# Designing an antibody Fv against a viral tail protein

The target is a tail protein from a viral metagenome, or possibly one domain of it: MALSETYAGNIVVVASPFEFSAKASGALNEGRVVQLNTAVTNLVEGVPCVQQADANSATPIGYVDSDWEANDMCVVYKGGIARLEDSGTGITISERVMCDSDGKIKTYASGTSGAIVGVALETISASAFGQVFVNISYNTDVA

The starting Fv has a heavy chain (HC) and a light chain (LC), each numbered sequentially: VH: QVQLVESGPGRVKPSQTLSLTCTVSGDSIDDKYLSWNWIRQPAGKELEWIGRIFYYGYTAYNPSLKSRVTISVDRSKNEFSLTLNSVTAADTAVYFCGRRYNGRGIDYWGQGTLVTVSS VL: AIQMTQSPSTLSASVGDRVTITCRASQDIERKLAWYQQKPGKAPKLLIYDASTLQSGVPTRFSGSGSGTEFTLTISSLQPDDFASYYCQQYYSSSTFGRGTKVEIK

Predicted structure:
Amino acid sequence: MALSETYAGNIVVVASPFEFSAKASGALNEGRVVQLNTAVTNLVEGVPCVQQADANSATPIGYVDSDWEANDMCVVYKGGIARLEDSGTGITISERVMCDSDGKIKTYASGTSGAIVGVALETISASAFGQVFVNISYNTDVA
Amino acid sequence: QVQLVESGPGRVKPSQTLSLTCTVSGDSIDDKYLSWNWIRQPAGKELEWIGRIFYYGYTAYNPSLKSRVTISVDRSKNEFSLTLNSVTAADTAVYFCGRRYNGRGIDYWGQGTLVTVSS
Amino acid sequence: AIQMTQSPSTLSASVGDRVTITCRASQDIERKLAWYQQKPGKAPKLLIYDASTLQSGVPTRFSGSGSGTEFTLTISSLQPDDFASYYCQQYYSSSTFGRGTKVEIK
Repeated sequence: MALSETYAGNIVVVASPFEFSAKASGALNEGRVVQLNTAVTNLVEGVPCVQQADANSATPIGYVDSDWEANDMCVVYKGGIARLEDSGTGITISERVMCDSDGKIKTYASGTSGAIVGVALETISASAFGQVFVNISYNTDVA
Repeated sequence: QVQLVESGPGRVKPSQTLSLTCTVSGDSIDDKYLSWNWIRQPAGKELEWIGRIFYYGYTAYNPSLKSRVTISVDRSKNEFSLTLNSVTAADTAVYFCGRRYNGRGIDYWGQGTLVTVSS
Repeated sequence: AIQMTQSPSTLSASVGDRVTITCRASQDIERKLAWYQQKPGKAPKLLIYDASTLQSGVPTRFSGSGSGTEFTLTISSLQPDDFASYYCQQYYSSSTFGRGTKVEIK
């Protein structure tokens, strides 16, 4: 893999590559958060299998910045500034965000058991894409 | 102005290997959101997707052809290639190369090259 | 593999007619569907992707609709240039094309 040519692409912001290869269990859509497909307990072609994250996912592992077909060897990003899709409720600048259905994002709600995906860098209209500083935190306090 | 041009022999003998190259101009093959596709069409028949490659080497193939197909990329020449082993008359078709942005259709096609499998 | 059932296989129409072509997928493919036009001896031309998004440079008389398993290409007022074959393509997994619809002059 030619590290320098691809990592410097549009990453405007990113100091280093925070990416890994995975096998898409189903189609993945641009701007969606992903989690492991736990029904596949072994690596496939040497990489983990991923799916779009469930609502309130406790174990998101990254996001995709492009569409991928089911069974593609896809690229998953685990940090940086991402364009992620709002689930339909809208998000205010600086709010922490978490997974909603199909790997979309929503405002983190206190008392929820899901992981925090990151912080919104702008106000994001309902169902729109918006910039999120991704820094996944798995051990959020809940009930 | 993106252009794709297929090249290769127009005739291949049965049981031999079909090899084609697509030369890409007006665009860089080194785009992670683009995949480089091969599609074929026998005379008077439907289009059949053969497979695709990303510049970083990942390939996806039509399951019905997977055992015989290899697609490769030469980044220094801005080209990608198709190899189809053990050809028969059923492999006679017009072969197209095509560019596809992830999440979209194939927006640039080569003009196609006829490959005839015959003695 | 995802099968694409395209209908009709042949359609006779006159200039000015509203033409409708359908594709049915054997499983839910979301909106991962493209439509192509192909004239004899030429490469296909992309008309529509993501089920309903019109490709740049394609006349607005072409439109697409549908999601899931049922998809439709509509030509609102058929023009002489539109007599051609039309193909749908799913790109949810391992890309497959429909068998095509030939639109012929009546």

All structures here are computed rather than measured, and the effect of each change is inferred from those predictions.

## Trial 1: HC Tyr33 and LC Tyr92

Changing HC tyrosine 33 to arginine and LC tyrosine 92 to asparagine makes predicted affinity much lower. In the starting design, HC Tyr33 hydrogen-bonds to target Asp65 and rests against it and Ser66. LC Tyr92 lies against target Ala27 and Ala70, and its backbone hydrogen-bonds to the backbone of Ala70.

The variant cannot be placed reliably on the target, so its contacts are unknown. Arginine might seem a natural partner for an aspartate, but giving up both aromatic rings probably costs more than any charge attraction returns. The starting design remains the current lead.

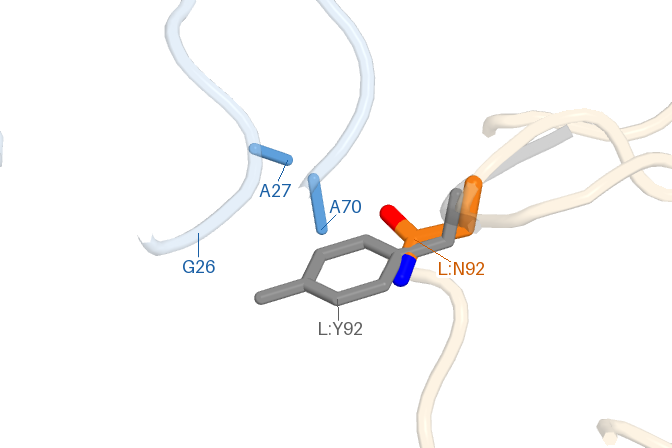
LC tyrosine 92 to asparagine is shown near target Gly26, Ala27 and Ala70, with the old side chain gray, the new one orange and target residues blue. The close-ups each come from a single predicted structure, whose polar contacts are dashed; the description keeps to bonds found in a majority of the models.

## Trial 2: HC Arg100

The change of HC arginine 100 to lysine is predicted to strengthen binding. Either side chain forms a salt bridge with target Glu69, so the contacts alone do not explain the gain. Lysine is shorter and ends in a compact charged group, which may fit beside this glutamate more easily than arginine's broad guanidinium. HC Lys100 is carried forward in the current lead.

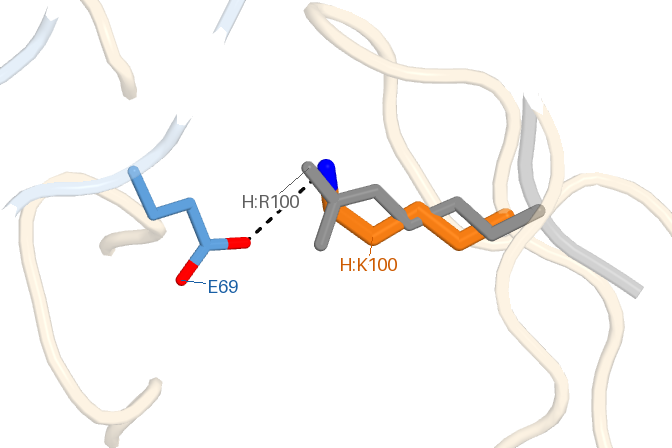
HC arginine 100 to lysine is shown beside target Glu69.

## Trial 3: LC Tyr92 and Ser93

With LC tyrosine 92 to asparagine and LC serine 93 to leucine, the modelled interface deteriorates sharply. LC Asn92 keeps the backbone hydrogen bond to target Ala70, which needs no particular side chain, but loses the tyrosine's packing against Ala27 and Ala70.

LC Ser93 hydrogen-bonds to target Asn71 and the Ala70 backbone. Leucine has no hydroxyl and simply leans on Ala70. Added packing between HC Arg52 and target Glu69 does not compensate. The loss at either position could be responsible, and neither change is kept.

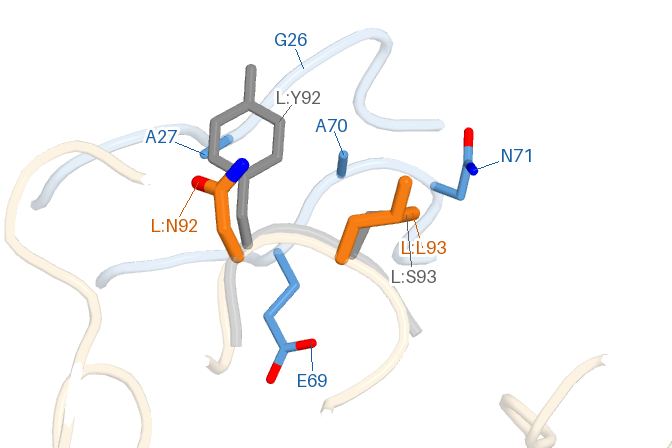
LC tyrosine 92 to asparagine and serine 93 to leucine are shown with target Ala27, Glu69, Ala70 and Asn71.

## Trial 4: HC Tyr56 and LC Tyr92

A variant combining HC tyrosine 56 to isoleucine with LC tyrosine 92 to valine underperforms in silico. HC position 56 is peripheral: tyrosine grazes target Trp68 and Met73, while isoleucine grazes Ser4 and Val75. LC Val92 retains the backbone bond to target Ala70 but loses the packing against Ala27 and Ala70, suggesting that a short hydrophobic side chain lacks the necessary reach.

The Fv also moves on the target. Among other adjustments, HC Tyr58 gains a hydrogen bond to target Ser21 and LC Ser93 loses its bond to target Asn71, so the cause is hard to localize. The current lead stands.

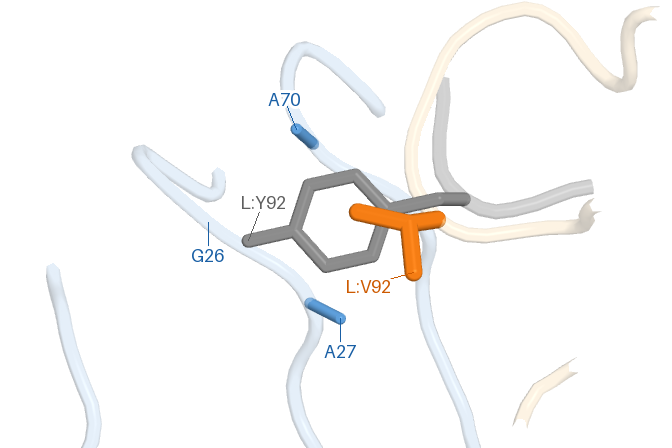
LC tyrosine 92 to valine is shown near target Gly26, Ala27 and Ala70.

## Trial 5: HC Lys32 and Thr59

Together, HC lysine 32 to arginine and HC threonine 59 to proline are predicted to be harmful. HC Lys32 forms a salt bridge with target Asp65 and a hydrogen bond with Tyr77. Arginine keeps the Tyr77 bond, pairs with target Glu19 instead and lies against Val75.

Neither residue at HC position 59 consistently touches the target, but proline restricts the backbone and could disturb the surrounding CDR-H2. Contacts there do rearrange: HC Phe54 and Tyr56 gain interactions, while HC Arg52 loses its salt bridge to target Glu69. LC Tyr92 also stops packing against target Ala70. These losses plausibly outweigh the gains, and both changes are dropped.

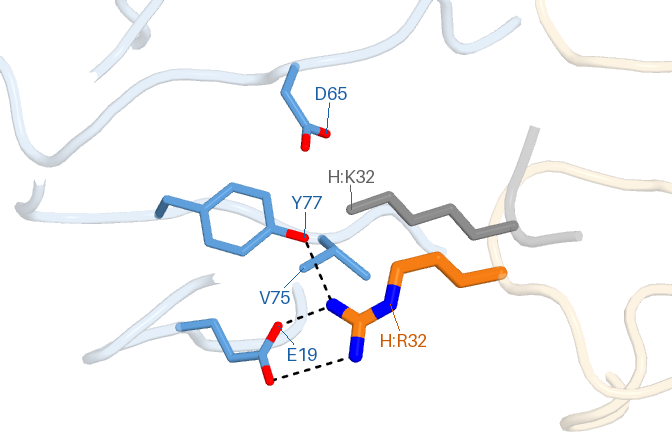
HC lysine 32 to arginine is shown among target Glu19, Asp65, Val75 and Tyr77.

## Trial 6: HC Tyr33 and LC Tyr92

Changing HC tyrosine 33 to valine and LC tyrosine 92 to phenylalanine is predicted to weaken binding greatly. No dependable arrangement of the complex emerges. Phenylalanine preserves the ring that could cover target Ala27 and Ala70, whereas valine offers neither a ring nor a hydroxyl to target Asp65 and Ser66. Chemistry makes the HC change the likelier cause, although this pair cannot establish that. Neither is carried forward.

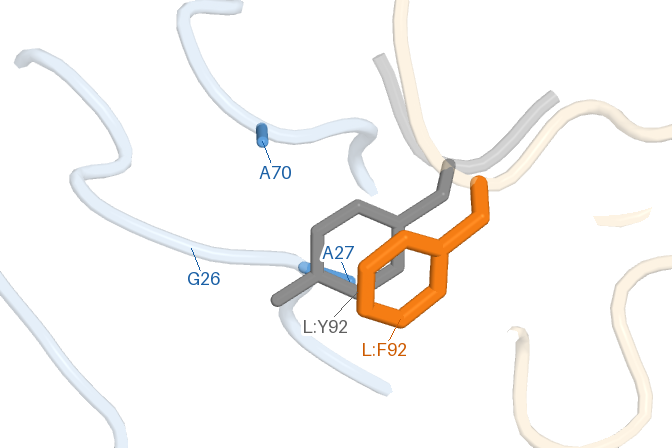
LC tyrosine 92 to phenylalanine is shown near target Gly26, Ala27 and Ala70.

## Trial 7: LC Ser93 and Ser95

After LC serine 93 to glycine and LC serine 95 to lysine, predicted affinity is far lower. The variant's position is too uncertain to assign contacts. In the current lead, LC Ser93 hydrogen-bonds to target Ala70 and Asn71, while LC Ser95 only brushes target Glu69.

Glycine removes the hydroxyl and may loosen CDR-L3. Lysine complements the glutamate's charge but could be too long for the space. The current lead keeps both serines.

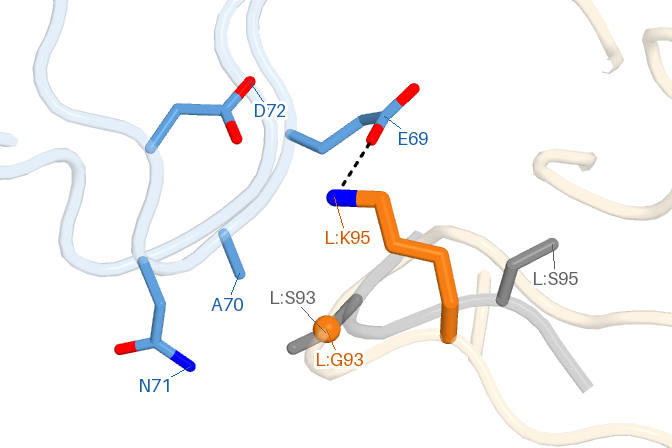
LC serine 93 to glycine and serine 95 to lysine are shown with target Glu69, Ala70, Asn71 and Asp72.

## Trial 8: HC Tyr33

On its own, HC tyrosine 33 to histidine makes the modelled interface deteriorate. Histidine still rests against target Ser66, but the hydrogen bond and packing with Asp65 disappear. Although aromatic and able to hydrogen-bond, the smaller ring apparently cannot span the same distance. Because the change is isolated, it directly supports the value of HC Tyr33, which stays.

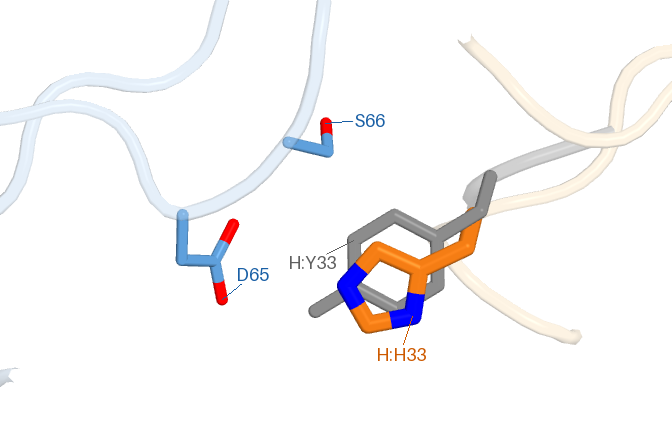
HC tyrosine 33 to histidine is shown beside target Asp65 and Ser66.

## Trial 9: HC Phe54 and Tyr101

The variant with HC phenylalanine 54 to leucine and HC tyrosine 101 to arginine outperforms the current lead in silico. HC Phe54 lies against target Trp68, whereas leucine settles against Asp72. HC position 101 has no persistent target contact with either side chain.

Elsewhere, HC Lys32 gains a salt bridge to target Glu19, and HC Tyr33 and Tyr55 gain hydrogen bonds to target Tyr77 and Ser21, respectively. HC Tyr58 loses its packing against target Asp72. The smaller leucine may let neighbouring residues seat better, or arginine may add long-range attraction to this acidic surface. Their contributions cannot be separated, and both join the current lead.

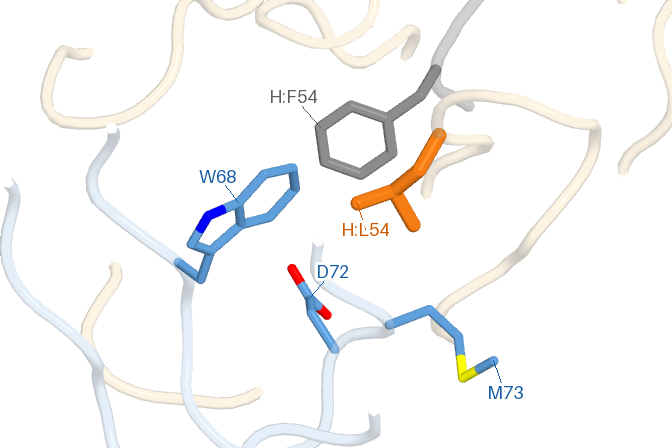
HC phenylalanine 54 to leucine is shown with target Trp68, Asp72 and Met73.

## Trial 10: LC Tyr91 and Tyr92

Combining LC tyrosine 91 to histidine with LC tyrosine 92 to glycine is predicted to be very harmful. The complex can no longer be modelled with confidence. LC Tyr91 makes only marginal contact with target Glu69, though it may support its own loop. Glycine at LC position 92 removes the side chain covering target Ala27 and Ala70, and its flexibility could also undermine the backbone bond to Ala70. Both tyrosines are retained.

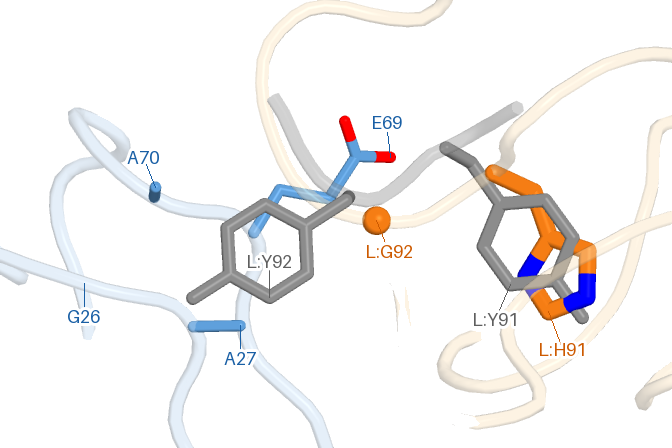
LC tyrosine 91 to histidine and tyrosine 92 to glycine are overlaid on the earlier design's pose, near target Gly26, Ala27, Glu69 and Ala70.

## Trial 11: HC Tyr56 and LC Ser95

With HC tyrosine 56 to leucine and LC serine 95 to aspartate, the modelled interface improves. HC position 56 remains at the margin, trading a glancing contact with target Glu19 for one with Ser21. HC Lys32 gains packing against target Val75.

LC Asp95 puts a negative charge near target Glu69, which the serine only brushed. That would normally be unfavorable, so the contacts explain this outcome poorly. The aspartate might be tolerated because HC Arg52 and Lys100 offset the glutamate's charge, but nothing shows that it helps by itself. Both changes enter the current lead.

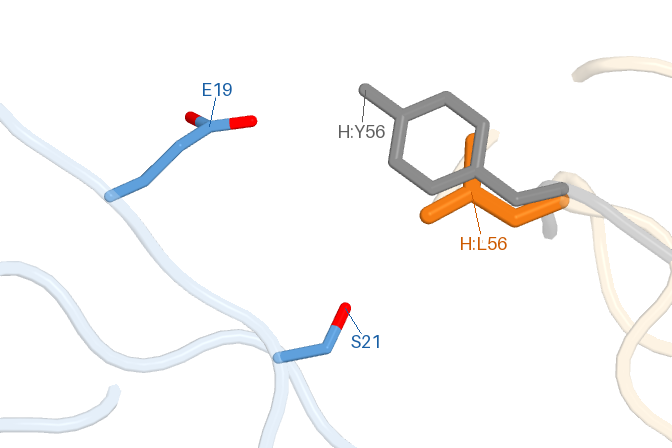
HC tyrosine 56 to leucine is shown near target Glu19 and Ser21.

## Trial 12: LC Lys32

Changing LC lysine 32 to arginine leaves predicted affinity about the same. Lysine hydrogen-bonds to target Asn29 and forms a salt bridge with Asp67. Arginine keeps the Asn29 bond and gives up the salt bridge, instead touching target Ala27 and hydrogen-bonding to the backbones of Leu28 and Trp68. The new interactions seem roughly to balance the lost charge pair. The current lead keeps lysine.

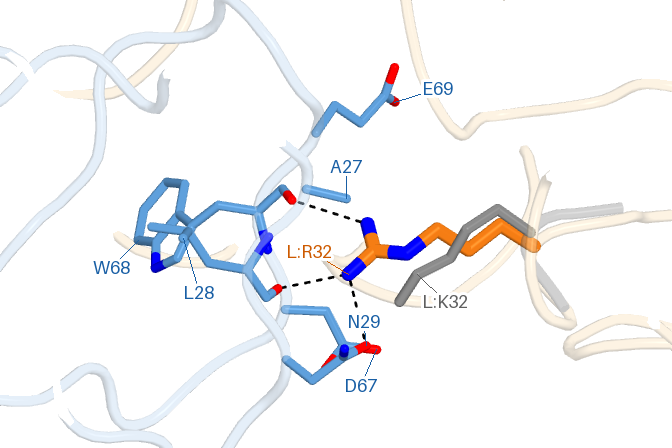
LC lysine 32 to arginine is shown among target Ala27, Leu28, Asn29, Asp67 and Trp68.

## Trial 13: HC Arg52 and LC Tyr91

A variant carrying HC arginine 52 to aspartate and LC tyrosine 91 to glutamate underperforms severely in silico. It has no trustworthy placement on the target. In the current lead, HC Arg52 forms salt bridges with target Glu69 and Asp72, and LC Tyr91 sits at the edge of Glu69. The changes remove a positive partner and bring carboxylates toward an already acidic patch, so repulsion is a likely explanation. Both are discarded.

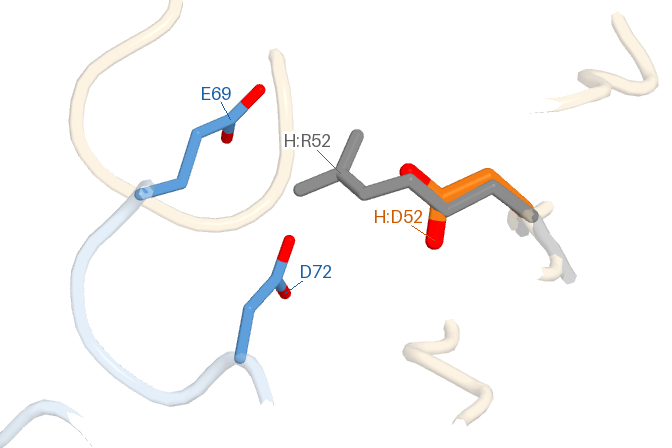
HC arginine 52 to aspartate is overlaid on the earlier design's pose, beside target Glu69 and Asp72.

## Trial 14: HC Arg52 and LC Ser94

The pairing of HC arginine 52 to lysine with LC serine 94 to glutamine is predicted to be harmless, with no clear gain. Lysine preserves the salt bridges to target Glu69 and Asp72, suggesting that positive charge matters more here than side-chain shape. LC Gln94, like the serine, only skims target Glu69, and LC Ser93 gains packing against target Ala70. The current lead is unchanged.

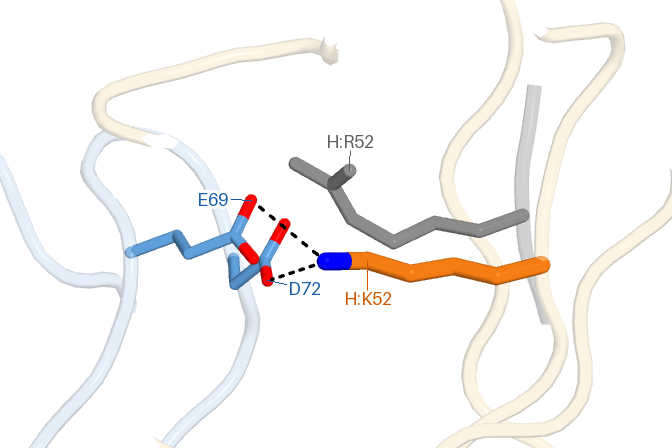
HC arginine 52 to lysine is shown beside target Glu69 and Asp72.

## The final design

The best design is the one from trial 11, and its predicted affinity is much higher than that of the starting Fv. It carries HC phenylalanine 54 to leucine, tyrosine 56 to leucine, arginine 100 to lysine and tyrosine 101 to arginine, together with LC serine 95 to aspartate. Its interface is modelled with confidence.

Its sequence is: VH: QVQLVESGPGRVKPSQTLSLTCTVSGDSIDDKYLSWNWIRQPAGKELEWIGRILYLGYTAYNPSLKSRVTISVDRSKNEFSLTLNSVTAADTAVYFCGRKRNGRGIDYWGQGTLVTVSS VL: AIQMTQSPSTLSASVGDRVTITCRASQDIERKLAWYQQKPGKAPKLLIYDASTLQSGVPTRFSGSGSGTEFTLTISSLQPDDFASYYCQQYYSSDTFGRGTKVEIK

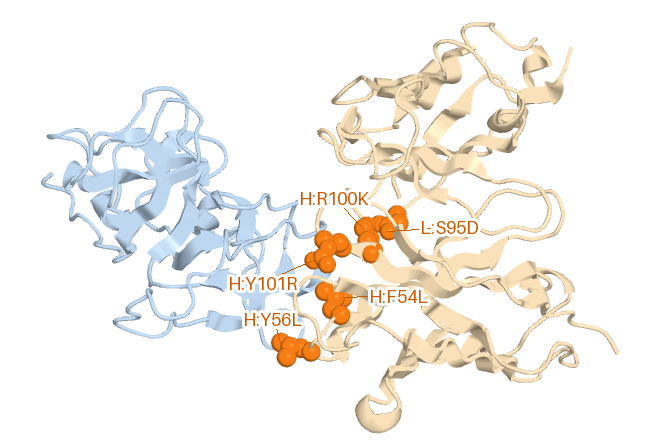
The final complex is shown with the target pale blue, the binder pale orange and the side chains that differ from the start as orange spheres.

## What this target wants from a binder

The predictions favor positive side chains facing the target's acidic residues. HC position 52 pairs with target Glu69 and Asp72 as either arginine or lysine, while HC position 100 does better as lysine against Glu69. HC Lys32 reaches target Glu19. LC Lys32 pairs with target Asp67, although arginine does about as well there through other contacts.

Around these charges, the models favor aromatic packing and hydrogen bonds. HC position 33 prefers tyrosine against target Asp65 and Ser66. LC Tyr92 covers target Ala27 and Ala70, and the small, polar LC Ser93 bonds to Ala70 and Asn71. Every variant replacing either LC residue underperforms, though always with a second change present. HC Tyr58, against target Ser21 and Met73, and HC Asn102, against target Ser66 and Asp67, also form part of the interface, but alternatives are untested.

There is more freedom at HC positions 54 and 56, which accept leucine, and at HC position 101, which accepts arginine. The predictions argue against shrinking the interface tyrosines, placing acids at HC position 52 and LC position 91 together, and, more tentatively, putting glycine in CDR-L3 or proline at HC position 59. An acid near target Glu69 can be tolerated, as with LC Asp95, in a design that keeps the glutamate's positive partners.